# Design review: a nanobody against a Cryptomonas proteasome beta subunit

The starting design is a 120-residue nanobody modelled against a proteasome beta subunit from Cryptomonas. Every structure and binding outcome here is computed rather than measured.

Target sequence: MDTIISIAGNDFAIIAMNTSVINSIVFVKEDLDKFMEIGKNKFLAVSGYPGDVAQFTDFIQKTLLLHSLRTGLPLSTHSVANCIRKEISECLRKNPFKISILLIGFDKGVGSSLYSVDNLGALQRMEYCVQGYAAFFLFSFLDRRYKPKMKIEDILDIIIQSKTILKNRFIINQINFLIKIVDSKGCRNIGII

Starting nanobody: EVQLVESGGGLVQAGGSLRLSCAASGFTLRDYQNYWYRQAPGKEREWVAAIIGEDIKIYADSVKGRFTISRDNSKNTVYLQMNSLKPEDTAVYYCNVLKDVGGDLYEEYWGQGTQVTVSS

Co-folded model of the target and the binder:
């Protein structure tokens, strides 16, 4: 069960990722090879058919690295989103990758942004998104609760309430979220809830 | 040596207040995410409050508006101010800290707990 909840604030974005049991000495990540940082202030989540996820993740990581080396300049979040859209549209000879993309970033002068790209290359900017089976149960809740310019405490409260909704719906005893922030300082972990 | 020591528990009347302290030694609390948990008899341990990120304070719904978490970095101590106490708040309260040490690894310490009993 892979659940990602992403919510854009004004100058930051919050990513909540479900995680496995924490022990007292070692924290073991679960399914984190589906997620990668792009530079210091962008985060990419790829989900879908496992072979396609692995192939696309490797491909796009190398493609974006090459672009950075050629130009000496990091791409904006919008530019990365369009690069991903282009690659999905072009890289398949007859069939698209069977994947979904969530891109979260911060750009100086613009703020935070959230993009989704589907397996057909449809690009959409979003203010919040849920990836995984939980989407069906959380979208209406998020749609009612999301407001522009939310404080981080209010976003974290939404994530805490989302845990209760999922626990009640899926008969899941424990849901823990690793909380990441993406802002002008970059992408970093800020806690586990 | 690393220690977390809770104090401030006791018996209090419903509607009353208590302040719990968790004193840290052997490490700097500011470098850690700080948590309070509680465990009532016969129940699972539950999260109560936390300080995460850069001093972001969050609370479980059951205590929001009644409990306040705070940290005094000069005393290397985290506090839980508990107001408007209810019999349902009766539990052993535990201090917990987590630190991201890189490479998907976390360093964790627990205190031994302090009993809070709220009489009706």
């Amino acid at each position: 069960m892979d659940t990602i909840i992403s919510i854009a604030g004004n100058d930051f974005a919050i990513i909540a990722m479900n995680t496995s049991v924490i022990n007292s000495i070692v924290f073991v990540k679960e399914d984190l090879d589906k997620f990668m940082e792009i530079g210091k202030n962008k985060f990419l989540a790829v989900s879908g058919y496992p072979g396609d996820v692995a192939q696309f993740t490797d491909f796009i990581q190398k493609t974006l690295l090459l672009h950075s080396l050629r130009t000496g300049l990091p791409l904006s979040t919008h530019s990365v989103a369009n690069c991903i859209r282009k690659e999905i549209s072009e890289c398949l000879r007859k069939n698209p990758f069977k994947i979904s993309i969530l891109l979260i970033g911060f750009d100086k002068g613009v703020g935070s942004s959230l993009y989704s790209v589907d397996n057909l290359g449809a690009l959409q900017r979003m203010e919040y998104c849920v990836q995984g089976y939980a989407a069906f149960f959380l979208f209406s809740f998020l749609d009612r609760r999301y407001k522009p310019k939310m404080k981080i405490e209010d976003i974290l409260d939404i994530i805490i309430q989302s845990k209760t909704i999922l626990k009640n719906r899926f008969i899941i005893n424990q849901i823990n979220f690793l909380i990441k922030i993406v802002d002008s300082k970059g992408c970093r972990n800020i806690g586990i809830i | 040596e690393v220690q977390l020591v809770e104090s401030g528990g006791g018996l209090v009347q419903a509607g009353g207040s208590l302040r719990l302290s968790c004193a840290a030694s052997g490490f700097t609390l500011r470098d850690y995410q700080n948590y309070w948990y509680r465990q009532a008899p016969g129940k699972e341990r539950e999260w109560v409050a936390a300080i995460i990120g850069e001093d972001i304070k969050i609370y479980a719904d059951s205590v929001k508006g009644r409990f306040t978490i705070s940290r005094d970095n000069s005393k290397n101590t985290v506090y839980l101010q508990m107001n408007s106490l209810k019999p349902e708040d009766t539990a052993v309260y535990y201090c917990n800290v987590l630190k991201d040490v890189g490479g998907d690894l976390y360093e964790e310490y627990w205190g031994q707990g302090t009993q809070v009993t709220v009489s009706s």

Residues are numbered sequentially along each chain, not by an antibody scheme.

The nanobody sits along the target's C-terminal strand and a neighbouring helix. In CDR1, Gln33 rests against target Gly191, and Tyr35 hydrogen-bonds to the backbone of target Ile192. In CDR2, Ile52 covers target Ile190 and Gly191, Gly53 makes a backbone hydrogen bond with Ile190, and Glu54 forms a salt bridge with target Lys185. In CDR3, Leu98 and Tyr106 lie against target Ile192, while Asp100 and Tyr106 hydrogen-bond to target Asn189.

On the helix, binder Ile56 meets target Ile152 and Glu153, and binder Ile58 meets Leu156 and Ile160, along with the strand's Ile193. The framework adds Trp47 against target Ile160 and a salt bridge from Lys64 to target Asp157.

Each design makes its swaps in the template, the best nanobody so far, and is compared with it. Swaps are carried forward only when a design becomes the new template.

## 1. Positions 56 and 98

Isoleucine 56 to phenylalanine and leucine 98 to phenylalanine are predicted to worsen binding greatly. The template's Ile56 touches target Ile152 and Glu153, and its Leu98 touches Ile192. Both swaps keep hydrophobic character but add a rigid ring that may need more room. No reliable pose emerges, so the contacts cannot say which is responsible.

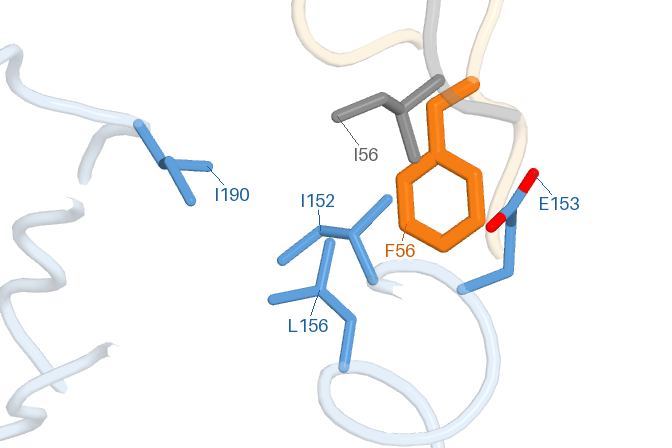
Isoleucine 56 to phenylalanine beside target Ile152, Glu153, Leu156 and Ile190, with the old side chain gray, the new one orange and target residues blue. Dashes in these pictures mark polar contacts in a single prediction; the text follows the consensus of the predictions, so the two can differ.

## 2. Positions 58, 98 and 106

Isoleucine 58 to phenylalanine, leucine 98 to alanine and tyrosine 106 to leucine are computed to be strongly unfavorable. The binding arrangement is again too uncertain to read. Alanine offers target Ile192 less surface, leucine cannot make tyrosine's hydrogen bond to target Asn189, and phenylalanine enlarges the side chain facing the helix. Any of these could contribute.

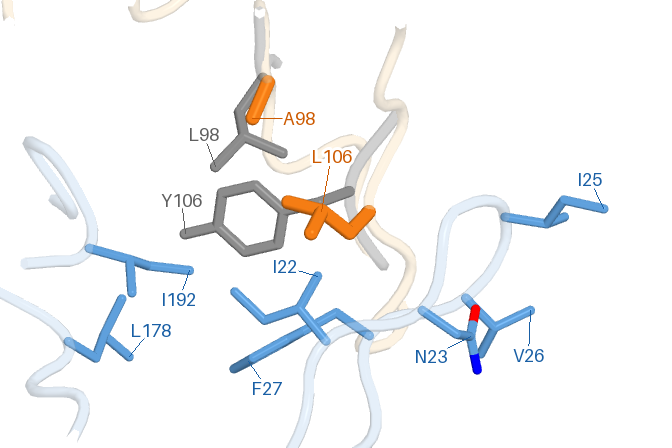
Tyrosine 106 to leucine and leucine 98 to alanine, laid onto the template's pose near target Val26, Phe27, Leu178 and Ile192.

## 3. Positions 53 and 105

Glycine 53 to tryptophan with leucine 105 to isoleucine is probably a neutral change in predicted binding. Binder Trp53 lies against target Ile190 but lacks glycine's backbone hydrogen bond, and Ile105 sits more firmly on target Phe27. Binder Asp104 gains a hydrogen bond to Asn189, while Ile52 loses Gly191. Gains and losses may cancel, and the template stays.

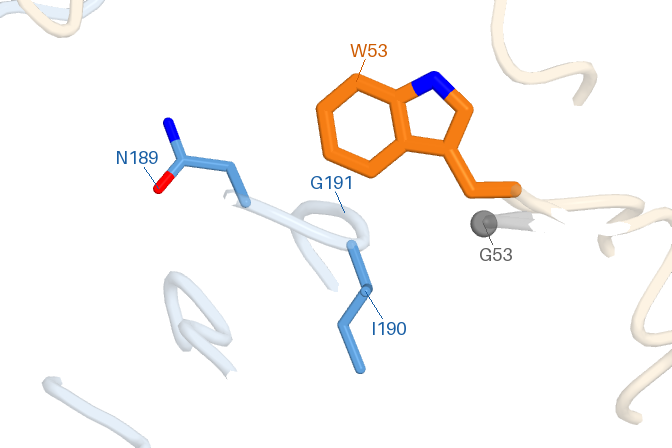
Glycine 53 to tryptophan beside target Asn189, Ile190 and Gly191.

## 4. Positions 52 and 56

Carrying isoleucine 52 to methionine and isoleucine 56 to phenylalanine, the nanobody roughly matches the template in modelled binding. Flexible Met52 keeps target Ile190 and Gly191 and also reaches Ile193. Binder Phe56 holds target Ile152 but leaves Glu153. Since a ring at 56 is tolerated here, Phe98 becomes the likelier culprit in design 1, although the backgrounds differ.

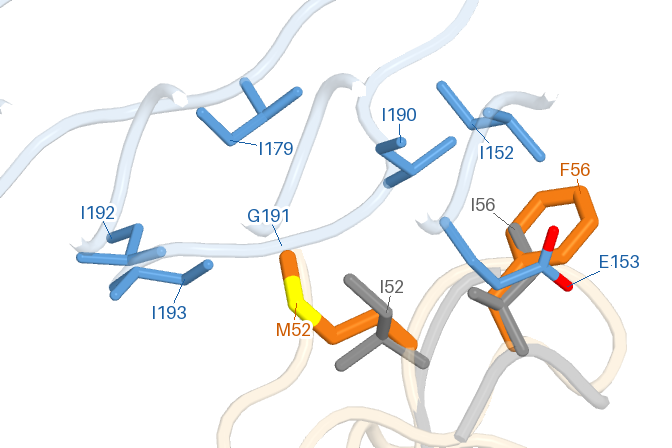
Isoleucine 52 to methionine and isoleucine 56 to phenylalanine near target Ile152, Ile190, Gly191 and Ile193.

## 5. Positions 52, 104 and 106

With isoleucine 52 to lysine, aspartate 104 to tyrosine and tyrosine 106 to arginine, predicted binding worsens sharply. The template's Asp104 has no lasting contact, but its Ile52 and Tyr106 cover target Ile190 and Ile192. Placing positive charges against those nonpolar side chains is plausibly costly, though there is no dependable pose to check this against.

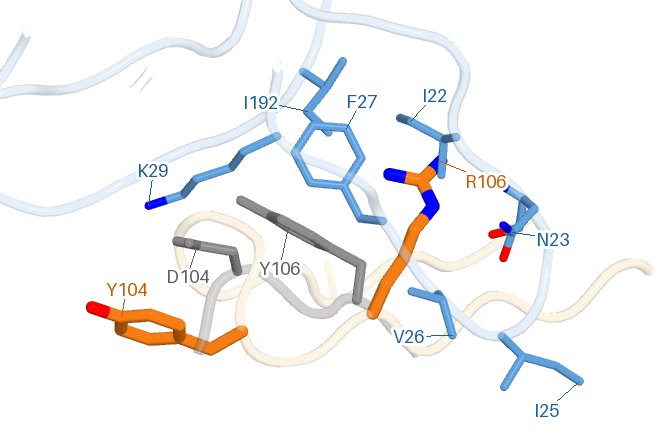
Tyrosine 106 to arginine and aspartate 104 to tyrosine, laid onto the template's pose near target Val26, Phe27, Lys29 and Ile192.

## 6. Positions 33, 106 and 108

Glutamine 33 to isoleucine, tyrosine 106 to phenylalanine and glutamate 108 to glutamine have little net effect on computed binding. Binder Phe106 gives up the hydrogen bond to target Asn189 but lies against Val26, Leu178, Asn189 and Ile192, suggesting that the ring matters more than its hydroxyl. Binder Ile33 contacts target Ile190 instead of Gly191, and Gln108 settles on Ser24 and Val26. Binder Gly53 loses its backbone hydrogen bond, which may offset these gains.

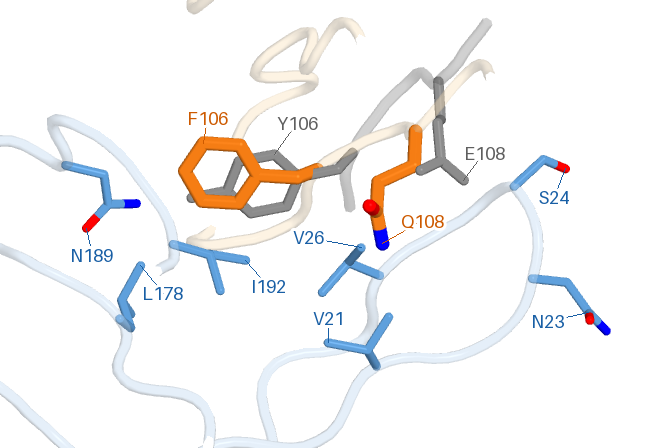
Tyrosine 106 to phenylalanine and glutamate 108 to glutamine near target Ser24, Val26, Leu178, Asn189 and Ile192.

## 7. Positions 52 and 53

Isoleucine 52 to leucine with glycine 53 to alanine is predicted to make a much better binder. Binder Leu52 keeps target Ile190 and trades Gly191 for the larger hydrophobic surface of Ile193. Ala53 preserves the backbone hydrogen bond to target Ile190 and adds a methyl group against that residue. Next door, binder Glu54 gains a salt bridge to target Arg188.

A closer nonpolar fit with the backbone pairing intact may explain the gain, though neither swap can be credited alone. This design becomes the template.

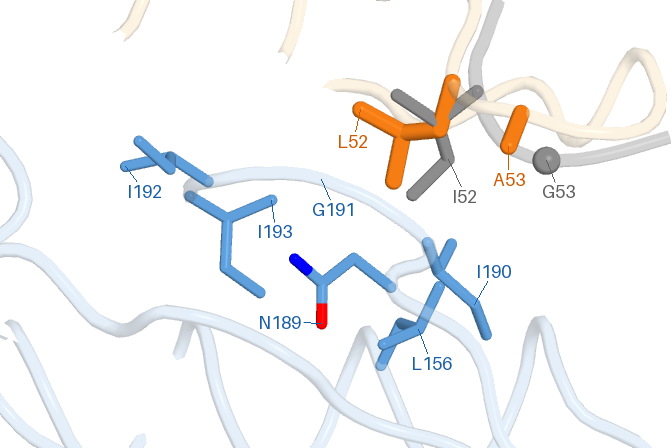
Isoleucine 52 to leucine and glycine 53 to alanine beside target Ile190, Gly191 and Ile193.

## 8. Positions 53 and 106

A nanobody with alanine 53 to tryptophan and tyrosine 106 to isoleucine falls far short of the template in predicted binding. Binder Trp53 retains the backbone hydrogen bond and touches target Asn189 and Ile190. Ile106 reaches only target Val26, giving up tyrosine's contacts with Val28 and Ile192 and its hydrogen bond to Asn189. Tryptophan was tolerated in design 3, so suspicion falls mainly on the missing ring at 106.

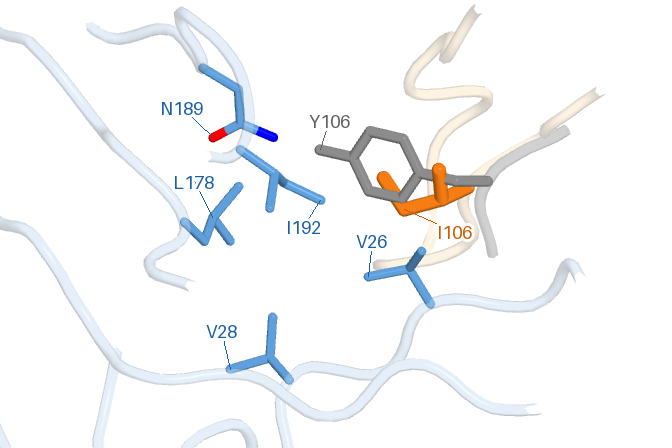
Tyrosine 106 to isoleucine near target Val26, Val28, Asn189 and Ile192.

## 9. Positions 54, 59 and 106

After glutamate 54 to methionine, tyrosine 59 to tryptophan and tyrosine 106 to glutamine, expected binding worsens. Uncharged Met54 loses the salt bridges to target Lys185 and Arg188, and Gln106 finds no stable contact in place of tyrosine's. Position 59 only grazes target Ile160 with either ring, so the other two swaps are the likelier causes.

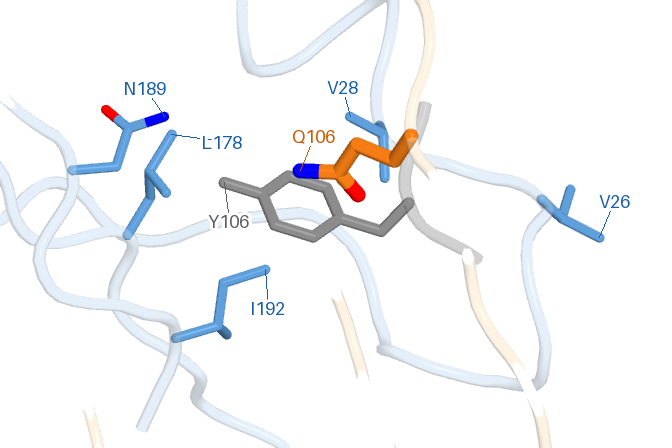
Tyrosine 106 to glutamine near target Val28, Asn189 and Ile192.

## 10. Positions 56 and 98

Isoleucine 56 to threonine and leucine 98 to valine are strongly unfavorable for predicted binding. Smaller and more polar, binder Thr56 leaves target Ile152 and Ile190 and touches Glu153 instead. Val98, a carbon shorter than leucine, no longer holds target Ile192. These modest swaps appear to uncover two hydrophobic patches at once.

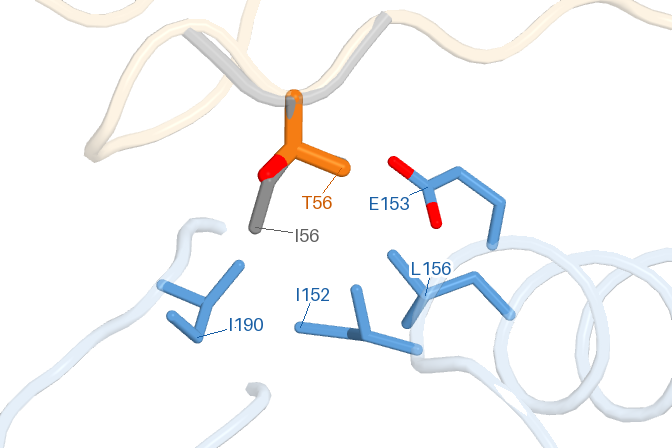
Isoleucine 56 to threonine near target Ile152, Glu153, Leu156 and Ile190.

## 11. Positions 58 and 105

Isoleucine 58 to histidine with leucine 105 to phenylalanine probably makes a worse binder, according to the prediction. Binder His58 keeps target Leu156 and hydrogen-bonds to Asp157, but loses Ile160 and Ile193. Binder Asp61 also ends up near Asp157, bringing like charges together. Phe105 adds target Ile25 to its Phe27 contact, but the gains apparently fail to repay the lost hydrophobic cover.

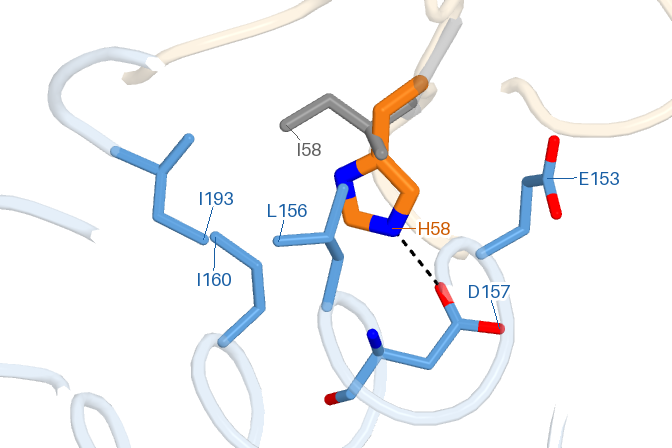
Isoleucine 58 to histidine near target Leu156, Asp157, Ile160 and Ile193.

## 12. Positions 59, 98 and 104

With tyrosine 59 to leucine, leucine 98 to asparagine and aspartate 104 to threonine, the nanobody underperforms the template in modelled binding. Thr104 removes a negative charge near target Glu30, makes a backbone hydrogen bond with Val28, and touches Lys29 and Leu32. However, polar Asn98 loses target Ile192, and Leu59 gives up a marginal contact with Ile160. The loss at 98 may outweigh the new contacts.

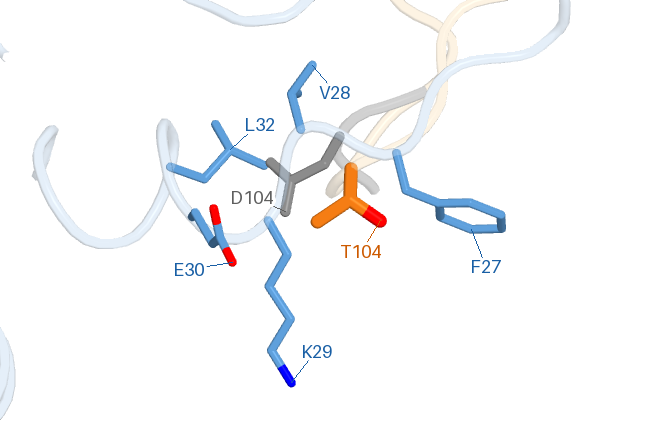
Aspartate 104 to threonine near target Val28, Lys29, Glu30 and Leu32.

## 13. Positions 59, 104 and 106

Tyrosine 59 to glutamine, aspartate 104 to serine and tyrosine 106 to threonine weaken predicted binding. Binder Gln59 still only brushes target Ile160. Ser104 removes the repulsion with target Glu30 but forms no lasting contact, and Thr106 loses Val28, Asn189 and Ile192. Once more, the missing aromatic side chain at 106 is a likely cause.

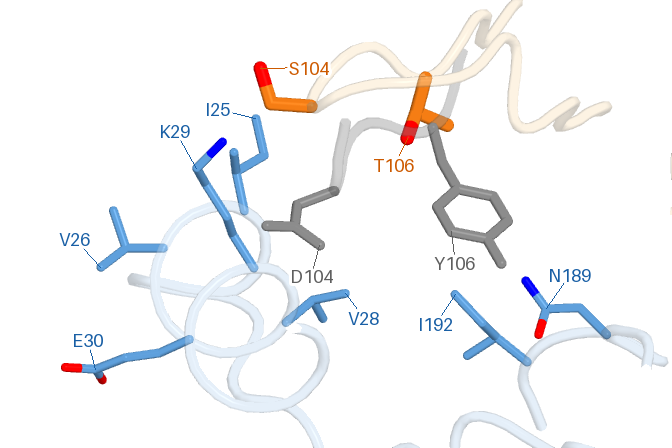
Aspartate 104 to serine and tyrosine 106 to threonine near target Val28, Glu30, Asn189 and Ile192.

## 14. Positions 56 and 100

Isoleucine 56 to leucine and aspartate 100 to glutamate have no clear effect on computed binding. Binder Leu56 covers target Ile152 and Ile190 as isoleucine does, suggesting that size and hydrophobicity matter more here than branching. The longer Glu100 hydrogen-bonds to target Asn189, where this template's aspartate has no steady contact, while binder Gln33 loses Gly191. The template is kept.

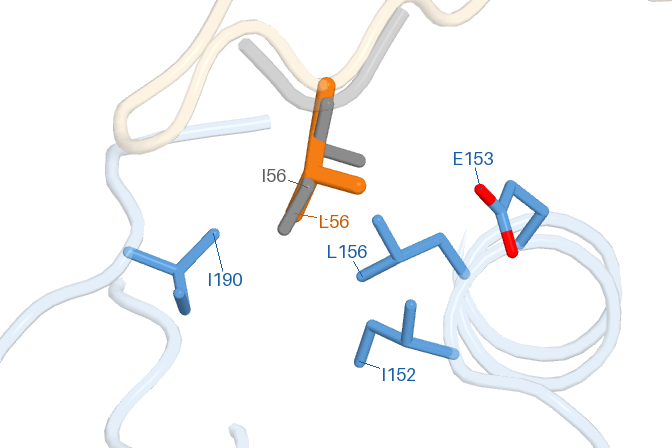
Isoleucine 56 to leucine near target Ile152, Leu156 and Ile190.

## 15. Positions 54, 56 and 59

Glutamate 54 to tryptophan, isoleucine 56 to lysine and tyrosine 59 to valine are predicted to give a much worse binder. Binder Trp54 lies against target Ile181 and Arg188 but forfeits both salt bridges. Lys56 keeps target Ile152 and pairs with Glu153, yet loses Ile190, while Val59 remains peripheral. The new salt bridge seems a poor exchange for the native charge pairing and nonpolar fit of the template.

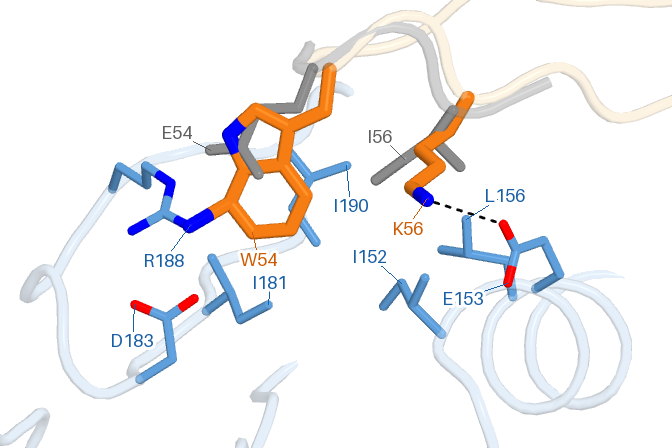
Isoleucine 56 to lysine and glutamate 54 to tryptophan near target Ile152, Glu153, Ile181 and Arg188.

## 16. Positions 56 and 108

Carrying isoleucine 56 to alanine and glutamate 108 to tyrosine, the nanobody trails the template by a wide margin in predicted binding. Tyr108 turns a glancing contact into packing against target Ser24 and Val26, with a backbone hydrogen bond to Ser24. Ala56, however, loses target Ile152 and Ile190 and merely skims Glu153 and Leu156. The gap at the helix probably costs more than the loop contacts return.

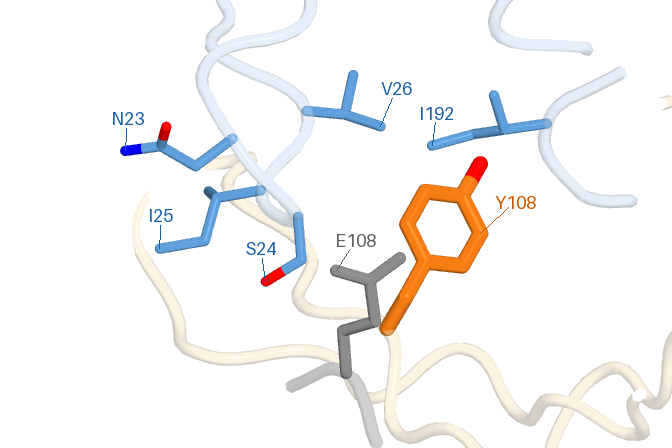
Glutamate 108 to tyrosine beside target Ser24, Ile25 and Val26.

## 17. Positions 33, 58 and 105

With glutamine 33 to tryptophan, isoleucine 58 to valine and leucine 105 to arginine, predicted binding improves. Where glutamine touches only target Gly191, Trp33 spans Asn189 through Ile192 and hydrogen-bonds to the backbone of Ile190. Glycine's lack of a side chain plausibly leaves room for the flat indole.

Binder Val58 keeps target Leu156 and Ile160 but loses Ile193, and Arg105 leaves Phe27 and only grazes Ile25. The contacts point to Trp33 as the source of the gain, although it is not tested alone. This design becomes the template.

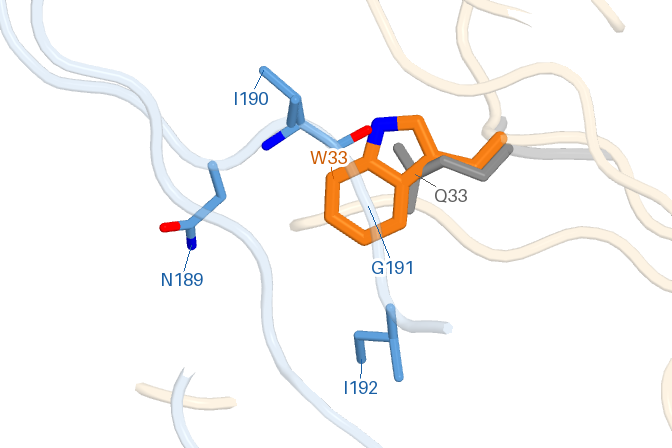
Glutamine 33 to tryptophan beside target Asn189, Ile190, Gly191 and Ile192.

## What this target wants

Design 17 is the best overall, with a confidently modelled interface and predicted binding far better than the start. It carries glutamine 33 to tryptophan, isoleucine 52 to leucine, glycine 53 to alanine, isoleucine 58 to valine and leucine 105 to arginine.

Final nanobody: EVQLVESGGGLVQAGGSLRLSCAASGFTLRDYWNYWYRQAPGKEREWVAAILAEDIKVYADSVKGRFTISRDNSKNTVYLQMNSLKPEDTAVYYCNVLKDVGGDRYEEYWGQGTQVTVSS

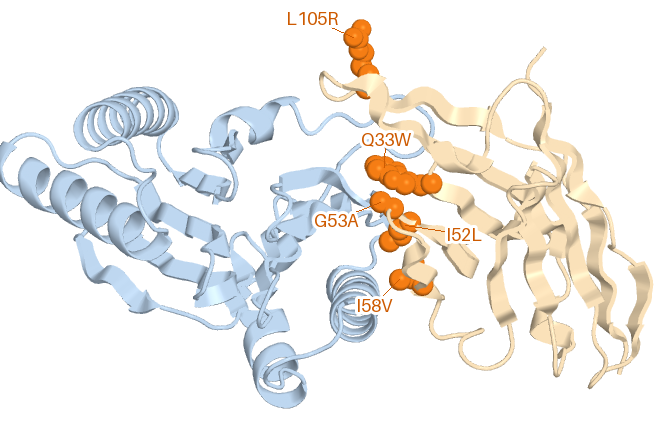
The whole final complex, with the target pale blue, the binder pale orange and side chains that differ from the start as orange spheres.

The predictions favor close nonpolar cover of the target strand from Asn189 to Ile193, secured by hydrogen bonds to its backbone. Binder Trp33, Tyr35, Leu52 and Ala53 supply this. Target Ile192 also appears to want leucine at binder position 98 and an aromatic ring at 106, either tyrosine or phenylalanine. Every design that replaces Leu98 or removes that ring is predicted to bind worse, though always alongside other swaps.

Against the helix, the predictions favor a sizeable hydrophobe at binder position 56 for target Ile152, and isoleucine or valine at 58 for Leu156 and Ile160. Binder Glu54 is worth keeping opposite target Arg188. Framework Trp47 and Lys64 retain their contacts but are untested, and position 105 accepts varied chemistry.

The main things to avoid are small or polar side chains at 56, loss of the charge at 54, and giving up hydrophobic cover for a new polar bond. In these models, extra contacts from binder positions 104, 105 and 108 do not make up for losses on the strand or helix.